# Reading a minibinder's interface with ribosomal protein bS20

The binder covers a long helical surface on the small ribosomal subunit protein bS20 from Verrucomicrobiota. This surface is rich in positively charged arginines and lysines, with alanine, threonine and leucine side chains between them. The binder is a 66-residue miniprotein that meets it with two helices.

Target sequence: MANTKSAEKNNRKTIARTLRNRARKTRLKTLARRVQTLAESSDKEGLKAAATDYISAMDKAAKTNLVHRNKASRIKASMAKLLVA

Starting binder sequence: MIEEKEREIDRLKRIVMSLFNRIERLERRMSGPALDRLVESLDRRIENKLNRIERLFDEVDRLEAQ

Structure prediction before any mutation:
Amino acid sequence: MANTKSAEKNNRKTIARTLRNRARKTRLKTLARRVQTLAESSDKEGLKAAATDYISAMDKAAKTNLVHRNKASRIKASMAKLLVA
Amino acid sequence: MIEEKEREIDRLKRIVMSLFNRIERLERRMSGPALDRLVESLDRRIENKLNRIERLFDEVDRLEAQ
């Protein structure tokens, strides 16, 4: 234990990272559900907004290794097809 | 004071955990647009609290560096 202040800073960073990662997972689940619901509706403007939000959240999740980049690429491709229609 | 900021961080942490639990309970009992609206509101509250927690950690780090 070389430095108590350094250990405290690392613990604070770990706590913040853990909570942020959980929040991102929860939001991804929410956005995926919303896109599916709106895809089954007639609300094209709502669908467009939800798909855009989902793409943005997937990009952030991939940058922090919360999801595999291959999964993020597949989701983004699927959303892009949806938005063109 | 650092102690005040750490107490506020602990309080905010508890609120965030409660909001996560509330989302999970709603997801088990509801579906459809009503669920989506409630969860989006809770997601926004979580984001705001996390932003405050992160700012408080930065403030503590700055005070400890003085």

All structures and binding outcomes here are computational estimates, and none has been measured. Each design is made from the current lead and compared with it, beginning with the starting sequence.

## Charged and polar contacts, from target R22 to R34

What does E24Q, in the binder's first helix, do to binding?

Prediction: Predicted binding is unchanged, and the starting sequence remains the lead. Binder E24 forms a salt bridge with target R22, whereas the similarly sized but neutral glutamine only grazes it. This charge pair seems to contribute little on balance.

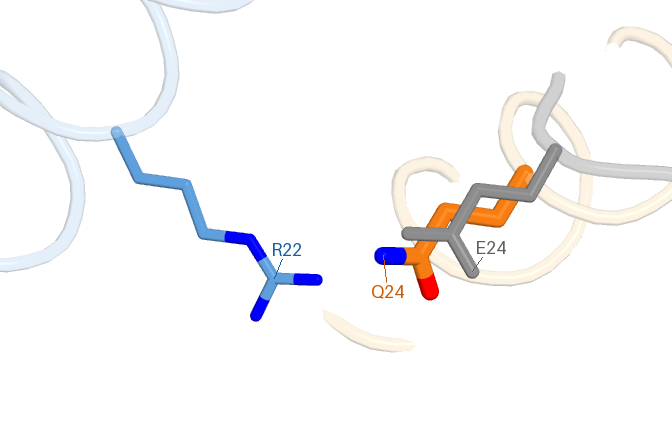
E24Q beside target R22, with the old side chain in gray, the new one in orange and the target residue in blue. These views use one predicted model apiece and draw its polar contacts as dashes; some don't hold up in repeat predictions, and the text doesn't count them.

How does the design fare with D36F, an aromatic ring in the second helix?

Prediction: The mutation is predicted to be neutral and is not kept. Binder D36 forms a salt bridge with target R33 and rests against R34, while phenylalanine lies against target R34, T37 and L38.

Elsewhere, binder F20 gains contact with target T26. Binder E27 loses its salt bridge to target K29 but gains packing and a hydrogen bond with target T30, which loses its hydrogen bond to binder D43. These gains and losses may cancel.

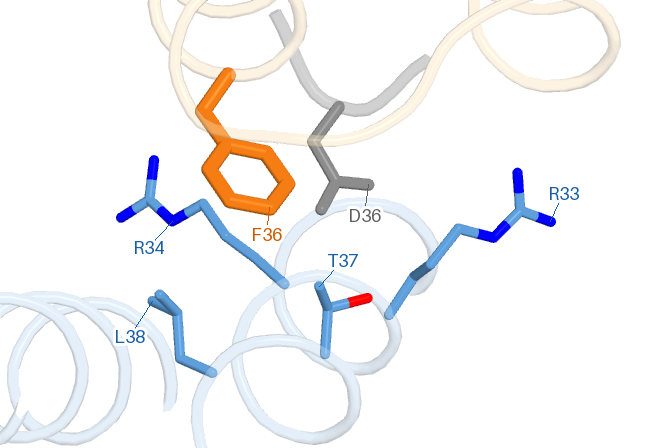
D36F with target R33, R34, T37 and L38.

What follows from D43P, farther along the same helix?

Prediction: This design is predicted to bind more weakly, so D43 stays. The aspartate's hydrogen bond to target T30 gives way to proline contact with target R27, and binder E27 gains packing against target R33. The missing hydrogen bond may matter, as may proline's tendency to disrupt a helix, and this design cannot separate the two.

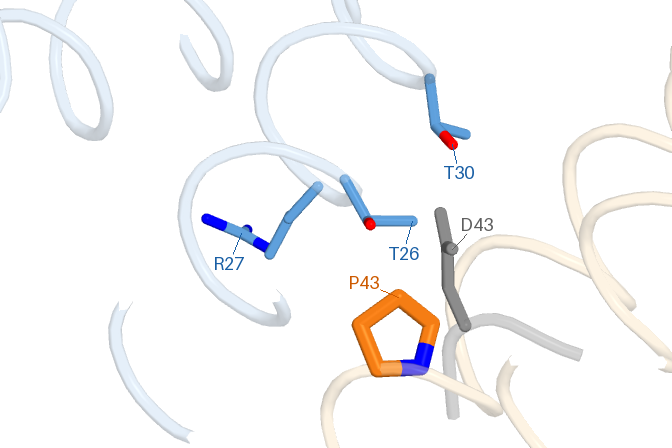
D43P with target T26, R27 and T30.

## The patch around target L19

What happens when K13G removes a side chain from the binder's first helix?

Prediction: Predicted binding is improved, and this design becomes the current lead. Binder K13 only brushes target I15 and L19, and glycine has just a marginal contact with L19. The clearer changes lie at target R12, which gains packing from binder E6 and D10 and a salt bridge from D10, while losing its salt bridge to binder E64.

Removing a long, positive side chain may let the first helix settle better against this positive surface. Glycine usually destabilizes helices, so the benefit plausibly comes from losing the lysine.

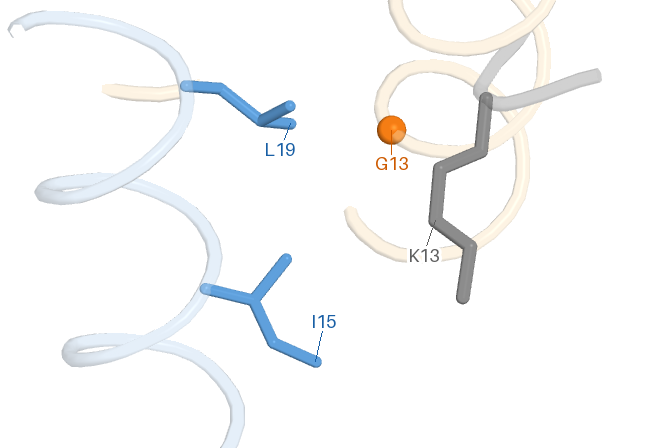
Binder K13G with target I15 and L19.

With G13 in place, what is the effect of adding a hydroxyl through F20Y?

Prediction: Predicted binding is greatly reduced, and F20 is retained. The phenylalanine sits against target L19, R22 and A23. Tyrosine keeps these contacts and adds hydrogen bonds to the backbone of target L19 and A23, so the contacts alone do not explain the loss. One possibility is that crowding the hydroxyl into this site and stripping away its water costs more than the new bonds return.

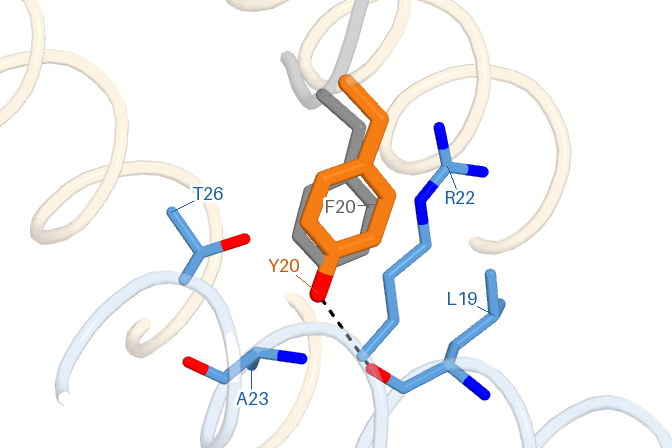
F20Y with target L19, R22, A23 and T26.

## The two ends of the covered surface

How does P33M, near the start of the binder's second helix, affect the lead?

Prediction: The calculation neither favors nor disfavors it, and P33 stays. In the current lead, proline makes only glancing contact with target T37. Methionine packs against that threonine, but extra contact at this edge appears to be worth little.

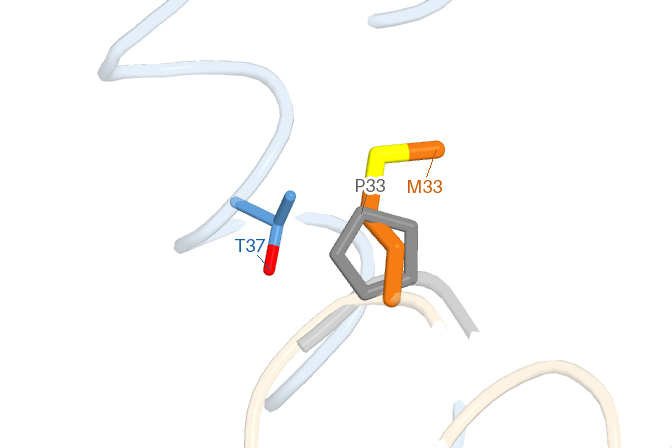
P33M beside target T37.

Does E3Q, near the binder's N-terminus, alter binding?

Prediction: Predicted binding stays about the same, as does the lead. Binder E3 scarcely reaches target K5, and glutamine has no persistent partner on the target. There is probably little interaction here to lose.

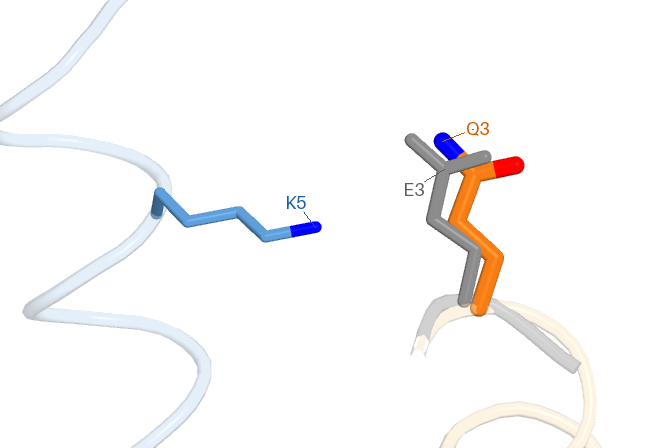
E3Q beside target K5.

What comes of F57L, which trades a ring for a smaller hydrophobic group in the second helix?

Prediction: The design is predicted to bind about as well as the lead and is set aside. Binder F57 covers target R12, K13 and A16, while leucine reaches only target K13. Packing also disappears between binder D10 and target R12, and between binder M17 and target L19. The ring's wider coverage seems dispensable.

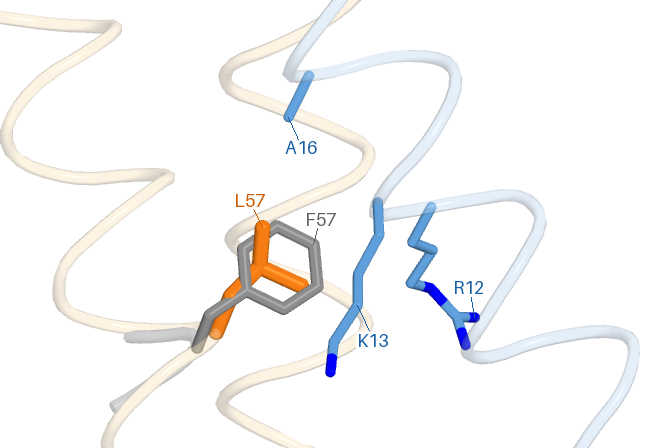
F57L with target R12, K13 and A16.

## The first helix opposite target R22, K29 and R33

What does a new negative charge from N21D do?

Prediction: It is predicted to be neutral and is not carried forward. Asparagine and aspartate both sit at the fringe of target R22. Although the charges are now complementary, no salt bridge forms, which may be why little changes.

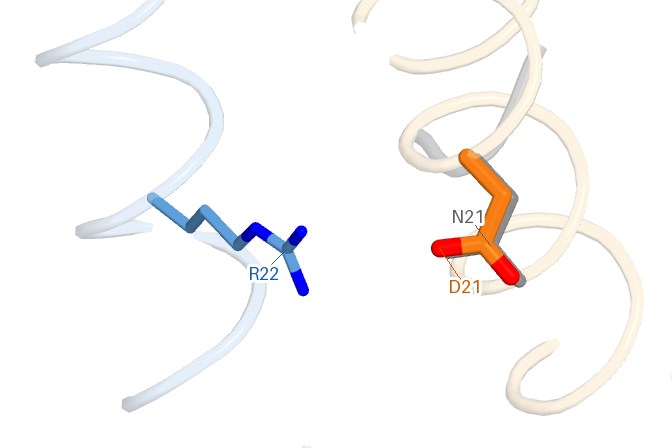
N21D beside target R22.

How does the shorter, uncharged side chain of E27N fare?

Prediction: The calculation disfavors it, and the lead keeps E27. Glutamate forms salt bridges with target K29 and R33, whereas asparagine offers a hydrogen bond to R33 alone. This site probably rewards negative charge, enough length to reach both partners, or the two together.

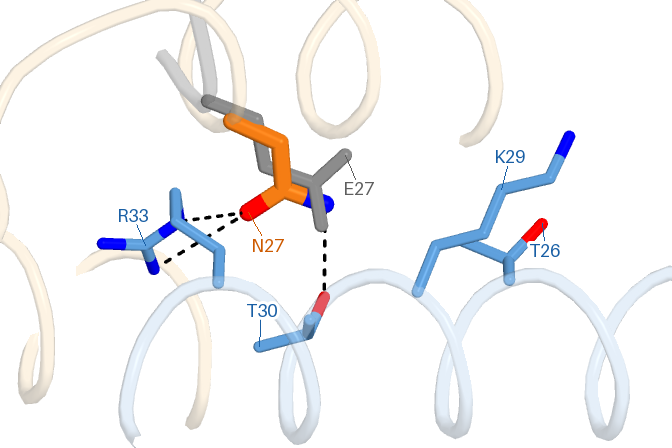
E27N with target T26, K29, T30 and R33, the old binder superimposed on the new pose.

## Along the binder's second helix

What is the result of placing a branched side chain at position 33 with P33V?

Prediction: Predicted binding is unchanged, so the lead stands. Valine, like proline, only skims target T37, consistent with a position that lies at the margin of the interface.

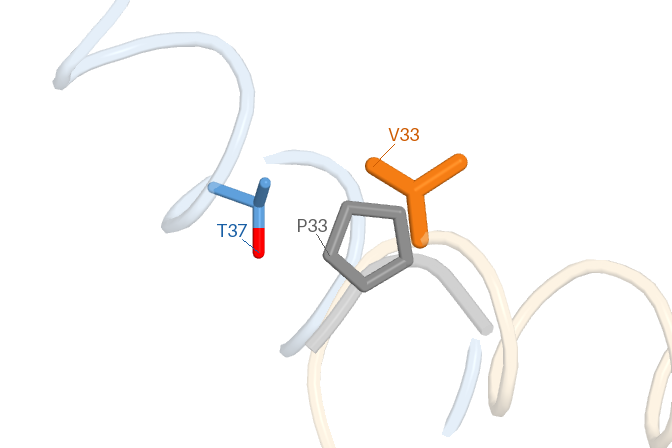
P33V beside target T37.

Does shortening an acidic side chain with E54D make a difference?

Prediction: The mutation is predicted to be neutral, and E54 remains. Either acid forms a salt bridge with target R20, so the shorter reach appears sufficient. Since both are negative, this design does not test whether the charge is needed.

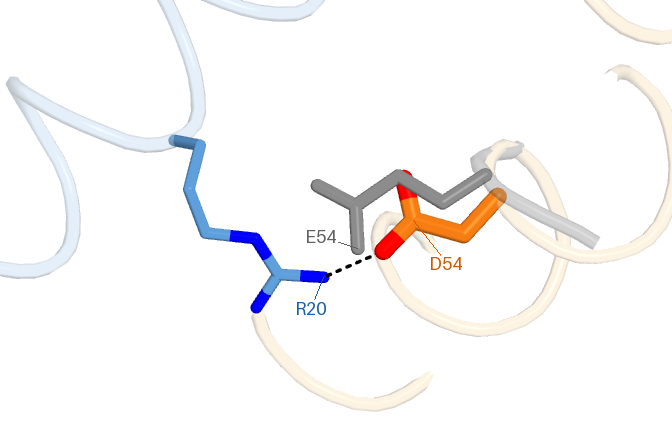
E54D beside target R20.

What happens when D61K reverses a charge near the binder's C-terminus?

Prediction: Predicted binding is about the same, and D61 is kept. Aspartate forms salt bridges with target K9 and K13, while lysine finds no lasting contact. At target R12, packing from binder I9 appears and that from binder D10 is lost, and binder E27 gains packing against target R33. These shifts may compensate, or the outlying salt bridges may simply be worth little.

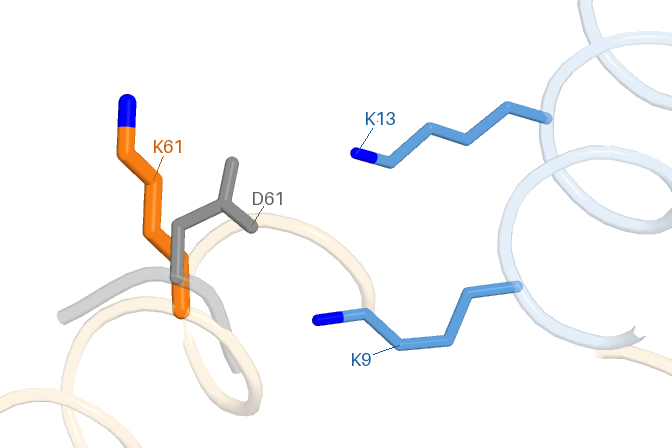
D61K with target K9 and K13.

## The first helix opposite target R12 to A23

How does the larger aromatic side chain of F20W compare with the lead's?

Prediction: The design is predicted to bind far worse and is dropped. Phenylalanine fits against target L19, R22 and A23, but with tryptophan the calculation finds no reliable bound arrangement, so there are no new contacts to interpret. Together with F20Y, this suggests a site with little room for anything larger than phenylalanine.

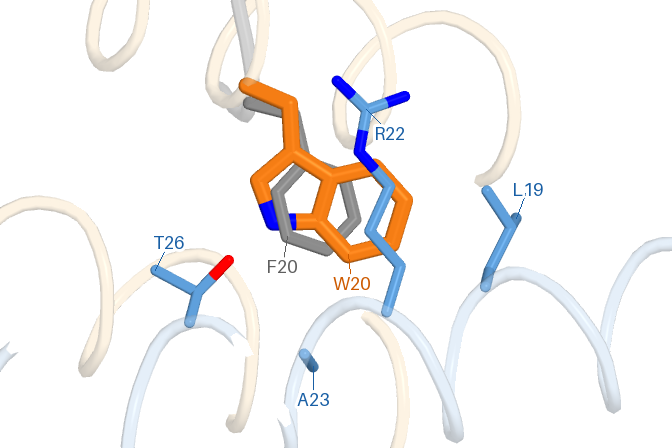
F20W with target L19, R22, A23 and T26.

What does exchanging an acid for a hydrophobic residue with E6L do?

Prediction: The effect is predicted to be neutral, leaving the lead as it is. Both side chains lie against target R12, suggesting that either can supply this packing. Binder F57 loses contact with target A16 at no evident net cost.

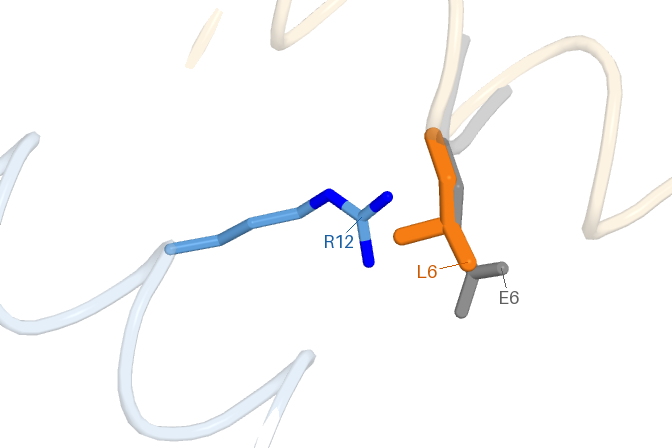
E6L beside target R12.

## The region of target R33 to T37

How does the design respond to a positive charge from P33R?

Prediction: Predicted binding is unaffected, and the mutation is not adopted. Proline hardly meets target T37, and arginine makes only faint contact with target T37, L38 and D43. With methionine and valine also neutral, binder position 33 appears to tolerate varied chemistry.

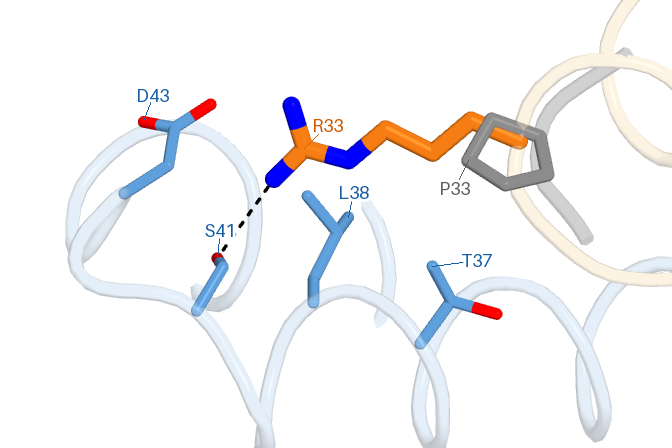
P33R with target T37, L38, S41 and D43.

What does D36V, a small nonpolar replacement for aspartate, do?

Prediction: This design is predicted to bind more tightly and becomes the current lead. The salt bridge from binder D36 to target R33 is replaced by valine packing against target R33 and R34. Binder E40 gains contact with target T30, while binder I23 loses contact with target T26.

Arginine has a hydrocarbon stem beneath its charged tip, and a compact nonpolar group may suit these neighboring stems. Hydrophobicity alone seems insufficient, since D36F is neutral. Shape could explain the difference, although D36F is tested without K13G, so the comparison is imperfect.

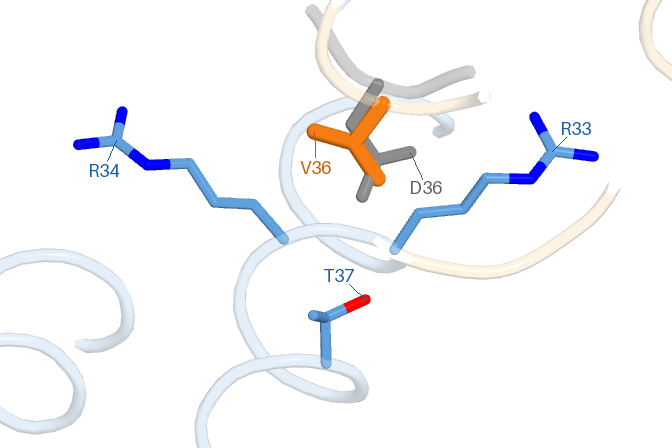
D36V with target R33, R34 and T37.

## The whole interface

The best design overall is K13G+D36V. It is predicted to bind far better than the starting sequence, and its interface is modelled with confidence.

Final binder sequence: MIEEKEREIDRLGRIVMSLFNRIERLERRMSGPALVRLVESLDRRIENKLNRIERLFDEVDRLEAQ

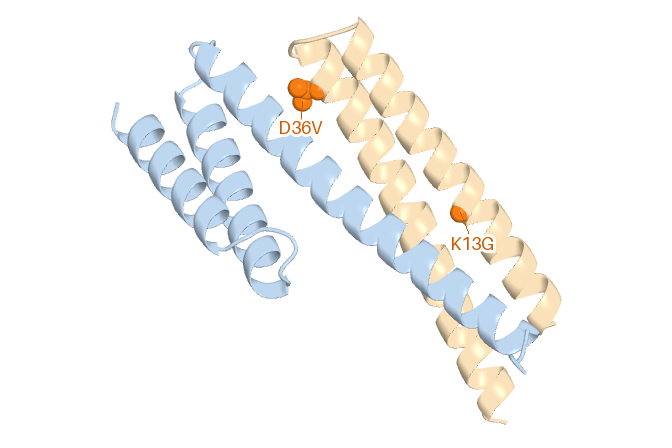
The final complex, with the target in pale blue, the binder in pale orange and the changes K13G+D36V as orange spheres.

The predictions favor a binder with phenylalanine at position 20, against target L19, R22 and A23. They also favor a long acidic side chain at binder position 27, reaching target K29 and R33, and aspartate over proline at binder position 43, where it hydrogen-bonds to target T30. Glycine is preferred to lysine at binder position 13, and a compact valine at position 36 suits target R33 and R34.

Acidic residues complement much of this positive surface, but not every salt bridge matters equally, since those from binder positions 24 and 61 can each be lost with little predicted effect. The mutations tried at binder positions 3, 6, 21, 33, 54 and 57 are likewise neutral. What the predictions advise against is enlarging the ring at position 20, putting a short neutral residue at 27, or placing proline within the helix at 43.